Side-chain swaps in a minibinder against UPF0146 protein Arcpr_0446

The target is UPF0146 protein Arcpr_0446, from Archaeoglobales: MLQIADYISKRYSGKLVEVGIGYNWIVALKLKENGFRVVATDIRHIPIKDIEFYIDDITTPRLEIYSNSSLIYSIRPPPEIVPHILRVAKEVKADVLIRPFGNEFYSGKLINYRGERFYVWRDGIET

The starting design is an 82-residue minibinder: DEEDVLTDEETIEILLEILADQAKKIKKSKRAKRRFVRRARRFLRRQLRKHSNGDNSKKARRKRQRLLQRVARRLYRFHKRQ

Predicted complex (target, then binder):
């Protein structure tokens, strides 16, 4: 998981949004420690302190949460929400990073970074 | 770009690992197997294109074609075993 934070830290700047943060806060907290503005979302209330957090359902999103972000990312999301993440990212012109739950086939570029595998889409636009 | 780039060989090895894992999950029906092969071929072609660095020399194109043939034979063996 820290490999993902390292990857993001070296390639992105500005506002980052995590979708479905749940109770695995490692990536978001490391990015905040590294000086990024990190915004987290989940459909549930998550009692994370030190991170800007909003309850939001990405299938019916409040777009202002995601606007002006350079990256929208999600760690092990349910596969059914990934198309909605991509749609929102396309709308706000953000990249997308998805760390898959398993070995799902996604249309983004598959990255193997220091043993961690994830998909990346530029500008949320990719088939 | 340097840390994002997989060699063609690394790409194929990772793709074969993913395909083997997915093949274990496929139902034995002809329809499910055919759908998996189509999805896998689309996924492979997409990833090889994304990992191509613009080297369009005949040598590089033949190398990519040989890699695709190796993967196609592996997909055929997975399909046959199922």
């Amino acid at each position: 998981m820290l490999q993902i934070a390292d990857y993001i830290s070296k390639r992105y700047s500005g506002k980052l949004v995590e979708v479905g943060i749940g109770y695995n806060w490692i990536v978001a907290l490391k990015l905040k420690e590294n000086g990024f503005r990190v915004v987290a979302t989940d459909i549930r209330h998550i009692p994370i302190k030190d991170i800007e957090f909003y309850i939001d359902d990405i299938t019916t999103p409040r777009l202002e949460i995601y606007s002006n972000s350079s990256l929208i990312y999600s760690i092990r999301p349910p596969p059914e929400i990934v198309p909605h993440i991509l749609r929102v990212a396309k709308e706000v012109k953000a990249d997308v990073l998805i760390r898959p739950f398993g070995n799902e086939f996604y249309s983004g570029k598959l990255i193997n970074y220091r043993g961690e595998r994830f998909y990346v889409w530029r500008d949320g636009i990719e088939t | 770009d340097e840390e994002d780039v997989l060699t063609d060989e690394e790409t194929i090895e990772i793709l074969l690992e993913i395909l083997a894992d997915q093949a274990k999950k496929i139902k034995k029906s002809k329809r499910a197997k055919r759908r998996f092969v189509r999805r896998a071929r689309r996924f492979l072609r997409r990833q090889l294109r994304k990992h191509s660095n613009g080297d369009n020399s005949k040598k590089a194109r033949r190398k990519r074609q040989r890699l695709l043939q190796r993967v196609a034979r592996r997909l055929y063996r997975f399909h046959k075993r199922q």

All structures and binding effects here come from a computer model's assessment of the interface, not from measurement.

The site centers on the target's N103 to G108 loop and the strand residues K109, L110, N112, R117 and Y119. Binder helices 1 and 2 surround target F105 with I18, L19, Q22, F36, R39 and F43. On helix 1, D21 and Q22 hydrogen-bond to target N103, and E17 forms a salt bridge with target R117. On helix 2, Q47 and H51 hydrogen-bond to the target backbone, while K50 pairs with target E126. Each candidate is made from the current lead, the best design so far, and compared with it.

1. D4F/F36M/R46H is predicted to bind worse than the starting design. Before the swaps, binder D4 hydrogen-bonds to target Y7 and pairs with R11, while binder F36 and R46 rest on target F105 and S107. Phenylalanine cannot supply the aspartate's polar interactions, and methionine takes a ring away from beside F105. The model cannot place this candidate reliably, so either explanation is only an inference.

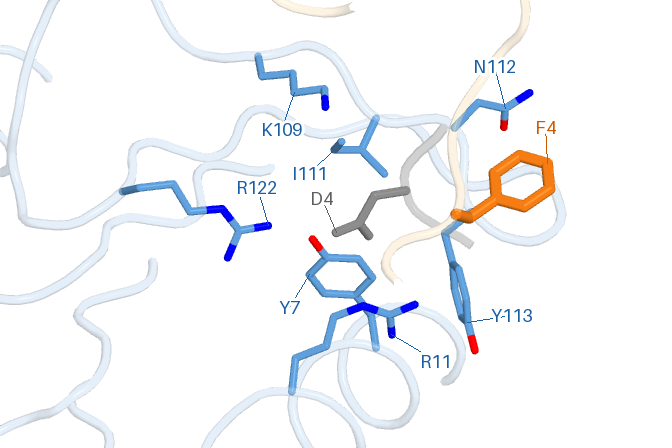
D4F near target Y7, R11 and Y113, with the old side chain in gray, the new one in orange and target residues in blue. Only one of the repeated predictions is pictured each time, with dashes for its possible hydrogen bonds; the text goes by what most predictions agree on, which may be fewer bonds.

2. I18D/Q22Y is a poorer predicted binder. Binder I18 lies against target N103 and F105, whereas D18 turns to a salt bridge with target R117. Binder Y22 still touches N103 but lacks the glutamine's backbone hydrogen bond and its F105 contact, and binder D21 loses its hydrogen bond to N103 too. The new charge pair apparently does not repay the looser hold on the loop.

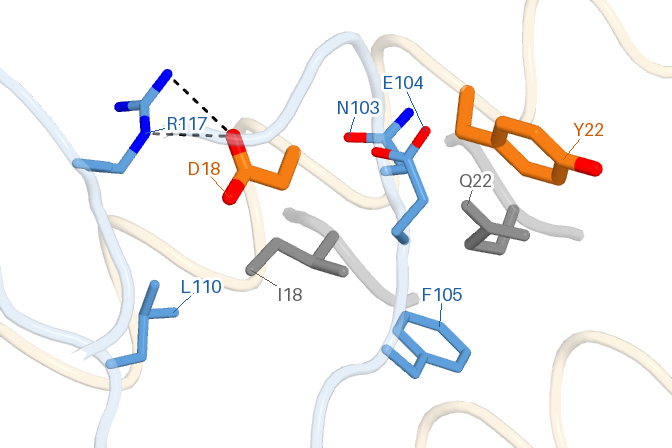
I18D/Q22Y with target N103, F105 and R117.

3. I14L/A20I is favored by the calculation and becomes the current lead. Binder I14 touches target N112 and R117; L14 keeps R117 and reaches L110 in place of N112. Binder position 20 has no lasting target contact with either side chain, and binder H51 lets go of target K109 and L110. Leucine against leucine is a plausible hydrophobic gain, although the two swaps are not tested separately.

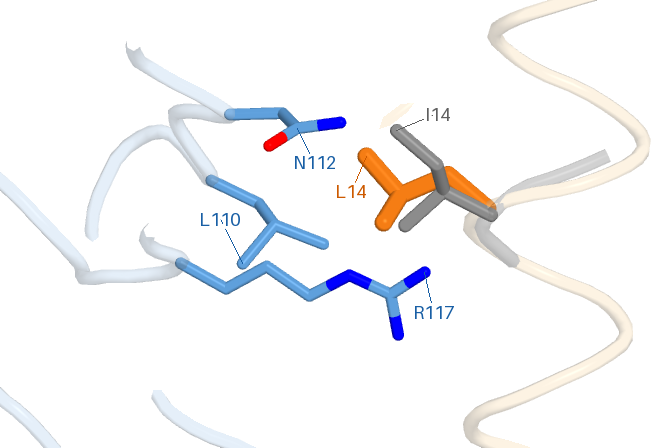
I14L beside target L110, N112 and R117.

4. L19V/K50L is predicted to bind far worse. In the current lead, binder K50 hydrogen-bonds to the backbone of target S107, lies along G108 and K109, and pairs with E126. L50 holds none of these, and the binder shifts on the target. Binder V19 still meets target F105, but Q22, F36 and R39 come off it, while binder R62 ends up near the like charge of target K109. Uncovering F105 probably accounts for part of the loss.

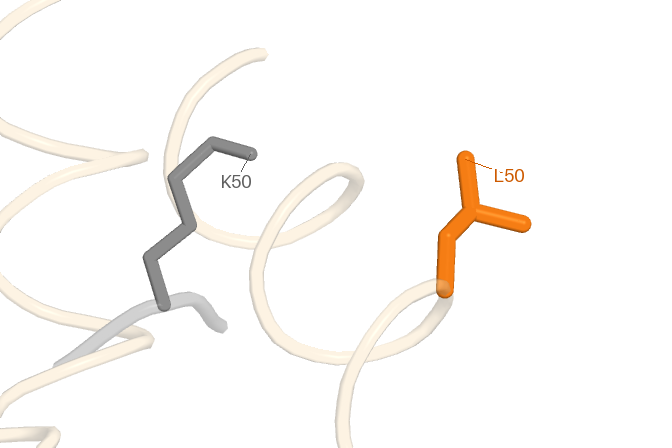
K50L, with the old binder laid onto the new pose and no target residue close enough to draw.

5. E17D/K50L is computed to be strongly unfavorable. Binder D17 preserves the salt bridge to target R117, but L50 again loses the lysine's contacts and the binder moves. Its F36 and R39 leave target F105, and its I18 leaves target L110. New hydrogen bonds from binder Q65 and R66 to the target backbone seem to be poor compensation.

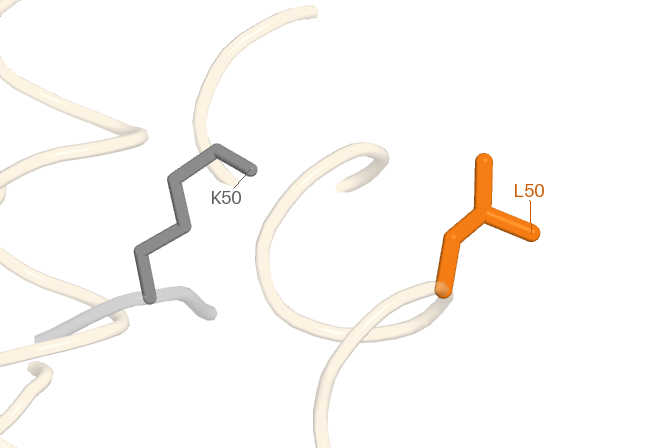
K50L after overlaying the old binder on the new pose, with no target residue in drawing range.

6. E17D/K50L/N56D is a much poorer predicted binder. The additional swap falls on a binder loop residue with no stable target contact, and it does not rescue the other two. No reliable bound arrangement emerges, so what becomes of the salt bridge to target R117 and the contacts around target K109 is unknown.

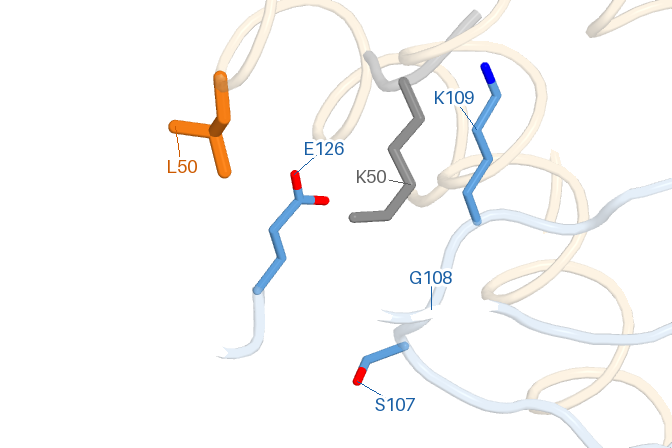
K50L laid onto the earlier design's pose, near target S107, G108, K109 and E126.

7. The calculation strongly disfavors F43Y/K50R. Binder F43 sits against target F105 and Y119, where an added hydroxyl may be hard to accommodate. Arginine retains the charge of binder K50, but its broader tip may not suit the space by target S107 and E126. With no trustworthy placement of the candidate, these remain guesses about two chemically conservative swaps.

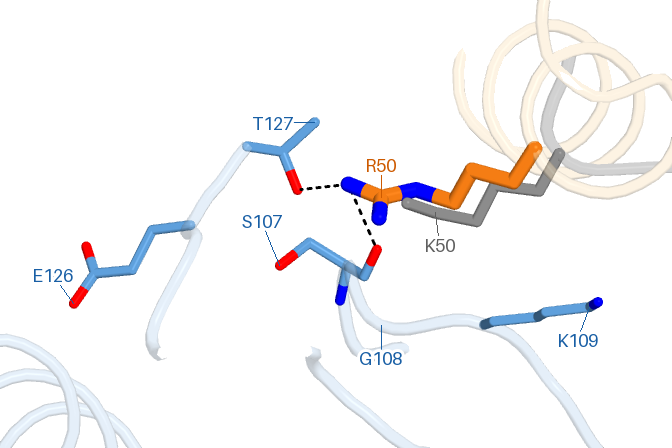
K50R with target S107, K109, E126 and T127.

8. E17D/L19V is predicted to bind better, and both swaps join the current lead. Binder D17 keeps the salt bridge and now also nestles against target R117, while V19 touches target F105 as the leucine did. Binder H51 regains target K109 and its hydrogen bond to the L110 backbone. The shorter side chains may let the helices settle more snugly. Each swap has already appeared alongside K50L, which points to K50L as the likely trouble in those candidates.

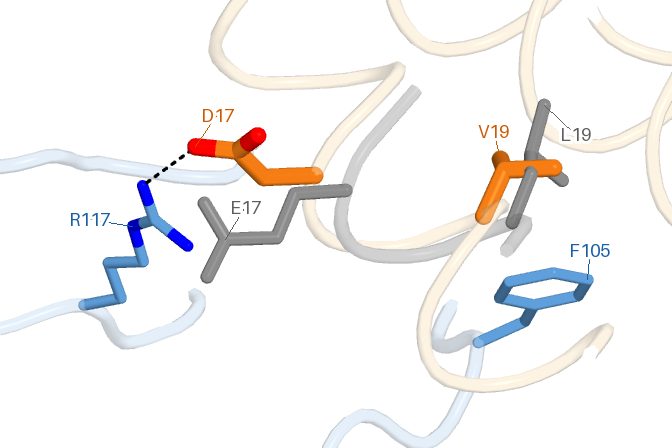
E17D/L19V with target R117 and F105.

9. L68E/V71A/H79L is a better predicted binder and is carried forward. All three positions are on binder helix 3, and none holds a target contact before or after. The contacts do not explain this gain; an effect on the binder's own fold is possible.

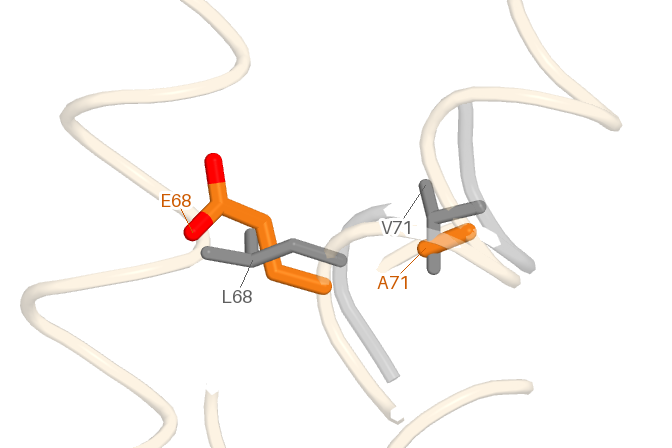
L68E and V71A, with no target residue near enough to show.

10. E3Q/D4P is computed to be very unfavorable. In the current lead's N-terminal loop, E3 rests on target Y7 and hydrogen-bonds to it, while D4 only brushes target N112. Afterward, Q3 merely grazes Y7 and nearby target residues, and P4 has no persistent contact. The lost hydrogen bond, the removal of two negative charges near target R11 and proline's restricted backbone could each contribute.

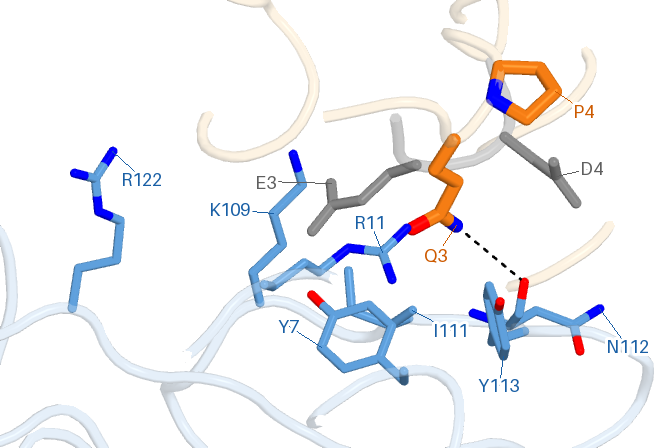
E3Q/D4P near target Y7, R11, N112 and Y113.

11. D21S/K50T/H51V is predicted to bind much worse. All three original binder residues make hydrogen bonds: D21 to target N103, K50 to the backbone of target S107, and H51 to that of L110. Serine and threonine may be too short to substitute, and valine's side chain cannot hydrogen-bond at all. The model finds no dependable way to dock this candidate.

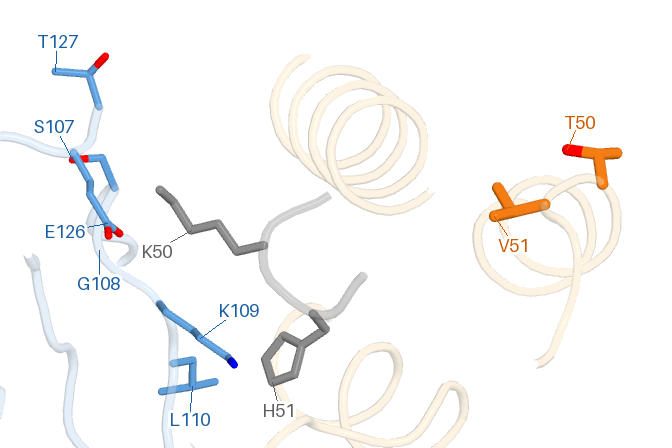
K50T and H51V laid onto the earlier design's pose, by target S107, K109, L110 and E126.

12. L14P/R39F is heavily disfavored by the calculation. Binder L14 lies against target L110, N112 and R117, whereas P14 only skims the last two. Binder F39 fails to keep the arginine's contact with target F105, and binder D17, D21 and A40 lose packing too. Proline lacks a backbone NH and may distort helix 1, though its cost cannot be separated from that of R39F.

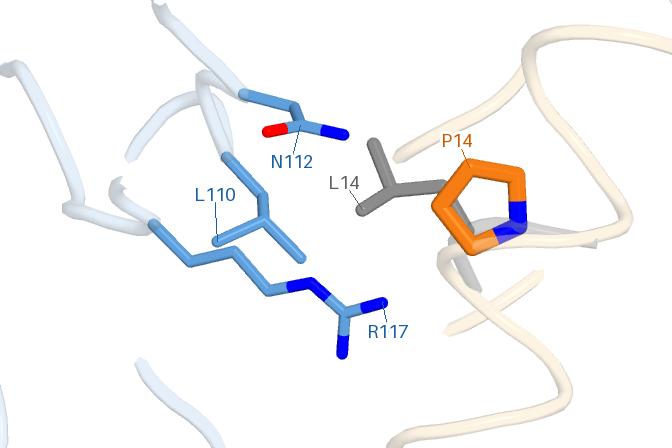
L14P beside target L110, N112 and R117.

13. D1L/K50L/K80R is computed to be favorable and becomes the current lead. This time binder L50 stays against target G108 and K109, giving up only the hydrogen bond to S107 and the salt bridge with E126. Binder position 1 goes from no stable contact to a faint one with target R11, and position 80 remains off the interface. Leucine can apparently stand in for lysine's hydrocarbon stem when the binder stays in place. The contacts do not show whether the accumulated swaps or the two accompanying ones make the difference from earlier K50L candidates.

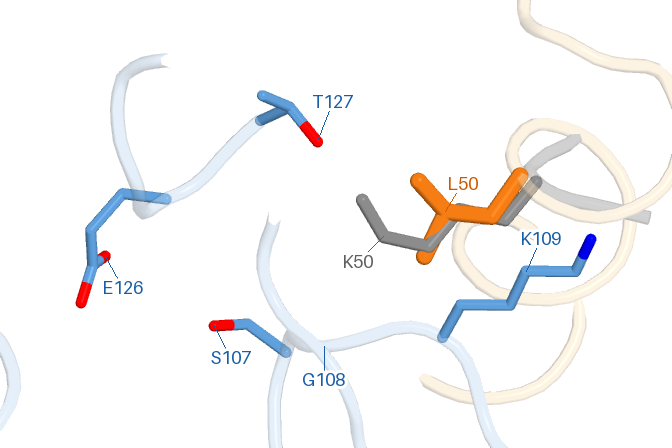
K50L with target S107, G108, K109 and E126.

14. L14I/V19L/L50K, which restores three starting residues, is a far poorer predicted binder. Binder K50 recovers its hydrogen bond to target S107 but not the salt bridge. Binder I14 keeps only target N112, losing L110 and R117. Although binder L19 still reaches target F105, its neighbor I18 no longer does, and D17 stops packing against R117. A worse fit along helix 1 is the likely cost.

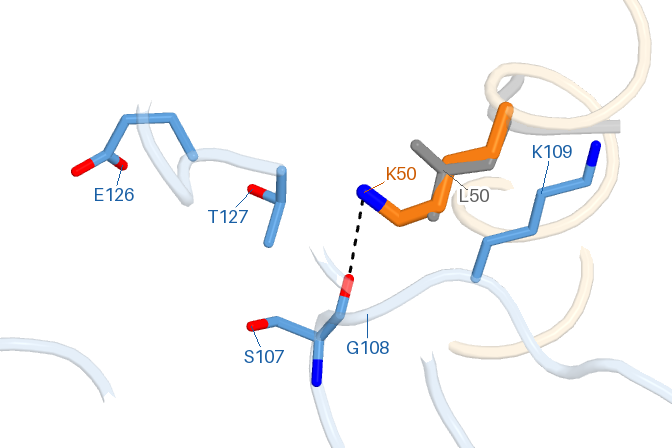
L50K near target S107, G108, K109 and E126.

15. Q22L/A40L/R49F is predicted to bind far worse. Binder L22 still touches target N103 and F105 but cannot make the glutamine's hydrogen bond to the N103 backbone. Binder L40 meets F105 as alanine did, and F49 loses the arginine's marginal contact with target T127. Elsewhere, binder I18 and D21 engage target R117 as L14 and D17 lose packing there. The missing hydrogen bond or the extra bulk at position 40 may be nudging helix 1 out of place.

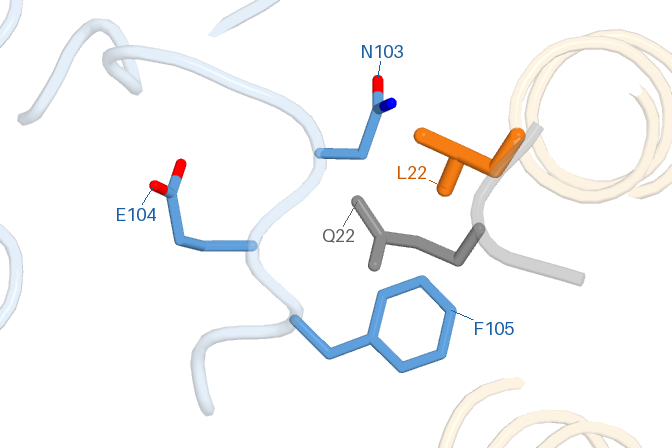
Q22L with target N103, E104 and F105.

16. The calculation disfavors F36L/R39L by a wide margin. Binder F36 and R39 both flank target F105, one offering a ring and the other a long chain with a flat, charged tip. The candidate has no credible docked structure, but the result suggests that shape and reach matter here beyond simple hydrophobicity.

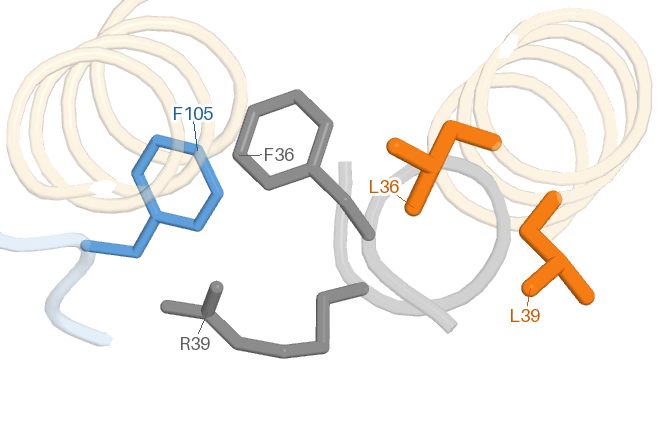
F36L/R39L around target F105.

17. L14Y/F43Q is a much poorer predicted binder. Binder Y14 retains target R117 but loses L110 and N112. Binder Q43 still touches target F105 and adds a hydrogen bond to the Y106 backbone, at the expense of the contact with Y119. Binder D17 also loses its salt bridge to R117, and I18 comes off L110. One new polar contact does not seem to offset so much lost packing.

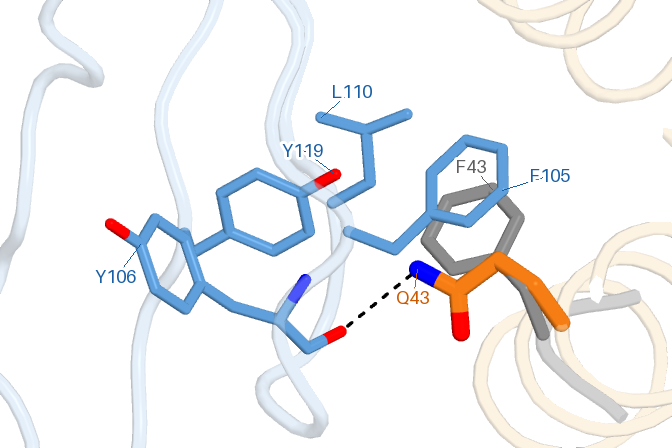
F43Q among target F105, Y106, L110 and Y119.

18. L14F/R39Y/Q47D is computed to be highly unfavorable. In the current lead, binder Q47 hydrogen-bonds to the backbone of target G108 and L110. Aspartate is shorter and has no amide to donate a hydrogen bond. The new rings may also fit badly where binder L14 meets target L110 and binder R39 meets target F105. The predicted placement is too uncertain to tell these causes apart.

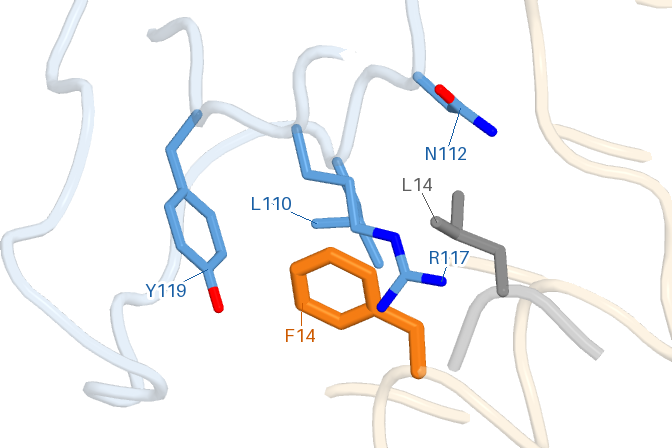
L14F near target L110, N112, R117 and Y119.

The best design overall is candidate 13, which carries D1L/I14L/E17D/L19V/A20I/K50L/L68E/V71A/H79L/K80R. It is predicted to bind far better than the starting design, and its interface is modelled with confidence.

Its sequence is: LEEDVLTDEETIELLLDIVIDQAKKIKKSKRAKRRFVRRARRFLRRQLRLHSNGDNSKKARRKRQRLEQRAARRLYRFLRRQ

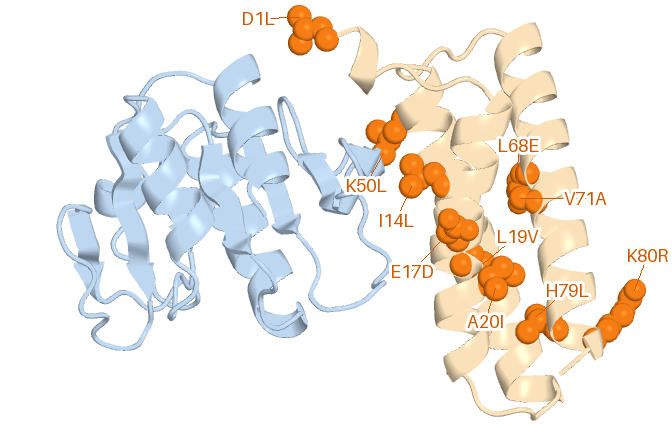
The whole final complex, with the target in pale blue, the binder in pale orange and side chains that differ from the start as orange spheres.

Against this target, the predictions favor a close-fitting enclosure for target F105, built from binder I18, V19, Q22, F36, R39, A40 and F43, with F43 also reaching target Y119. Beside it, they favor leucine at binder position 14, against target L110, N112 and R117, and an acidic residue at 17, aspartate in the best design, to pair with R117. Hydrogen-bonding side chains frame this patch: binder D21 and Q22 hold target N103, while binder Q47 and H51 hold the target backbone between G108 and L110. Binder position 50 favors a chain that can lie along target G108 and K109. Lysine serves in the earlier leads, and leucine only in the final combination.

The predictions disfavor candidates that replace the phenylalanines at binder 36 and 43 or the arginine at 39, put a charge at 18, place proline or an aromatic ring at 14, or strip the framing hydrogen bonds or the acidic residues at 3 and 4. Because these swaps all come in groups, each preference is an inference, and one worth rechecking whenever the rest of the binder changes.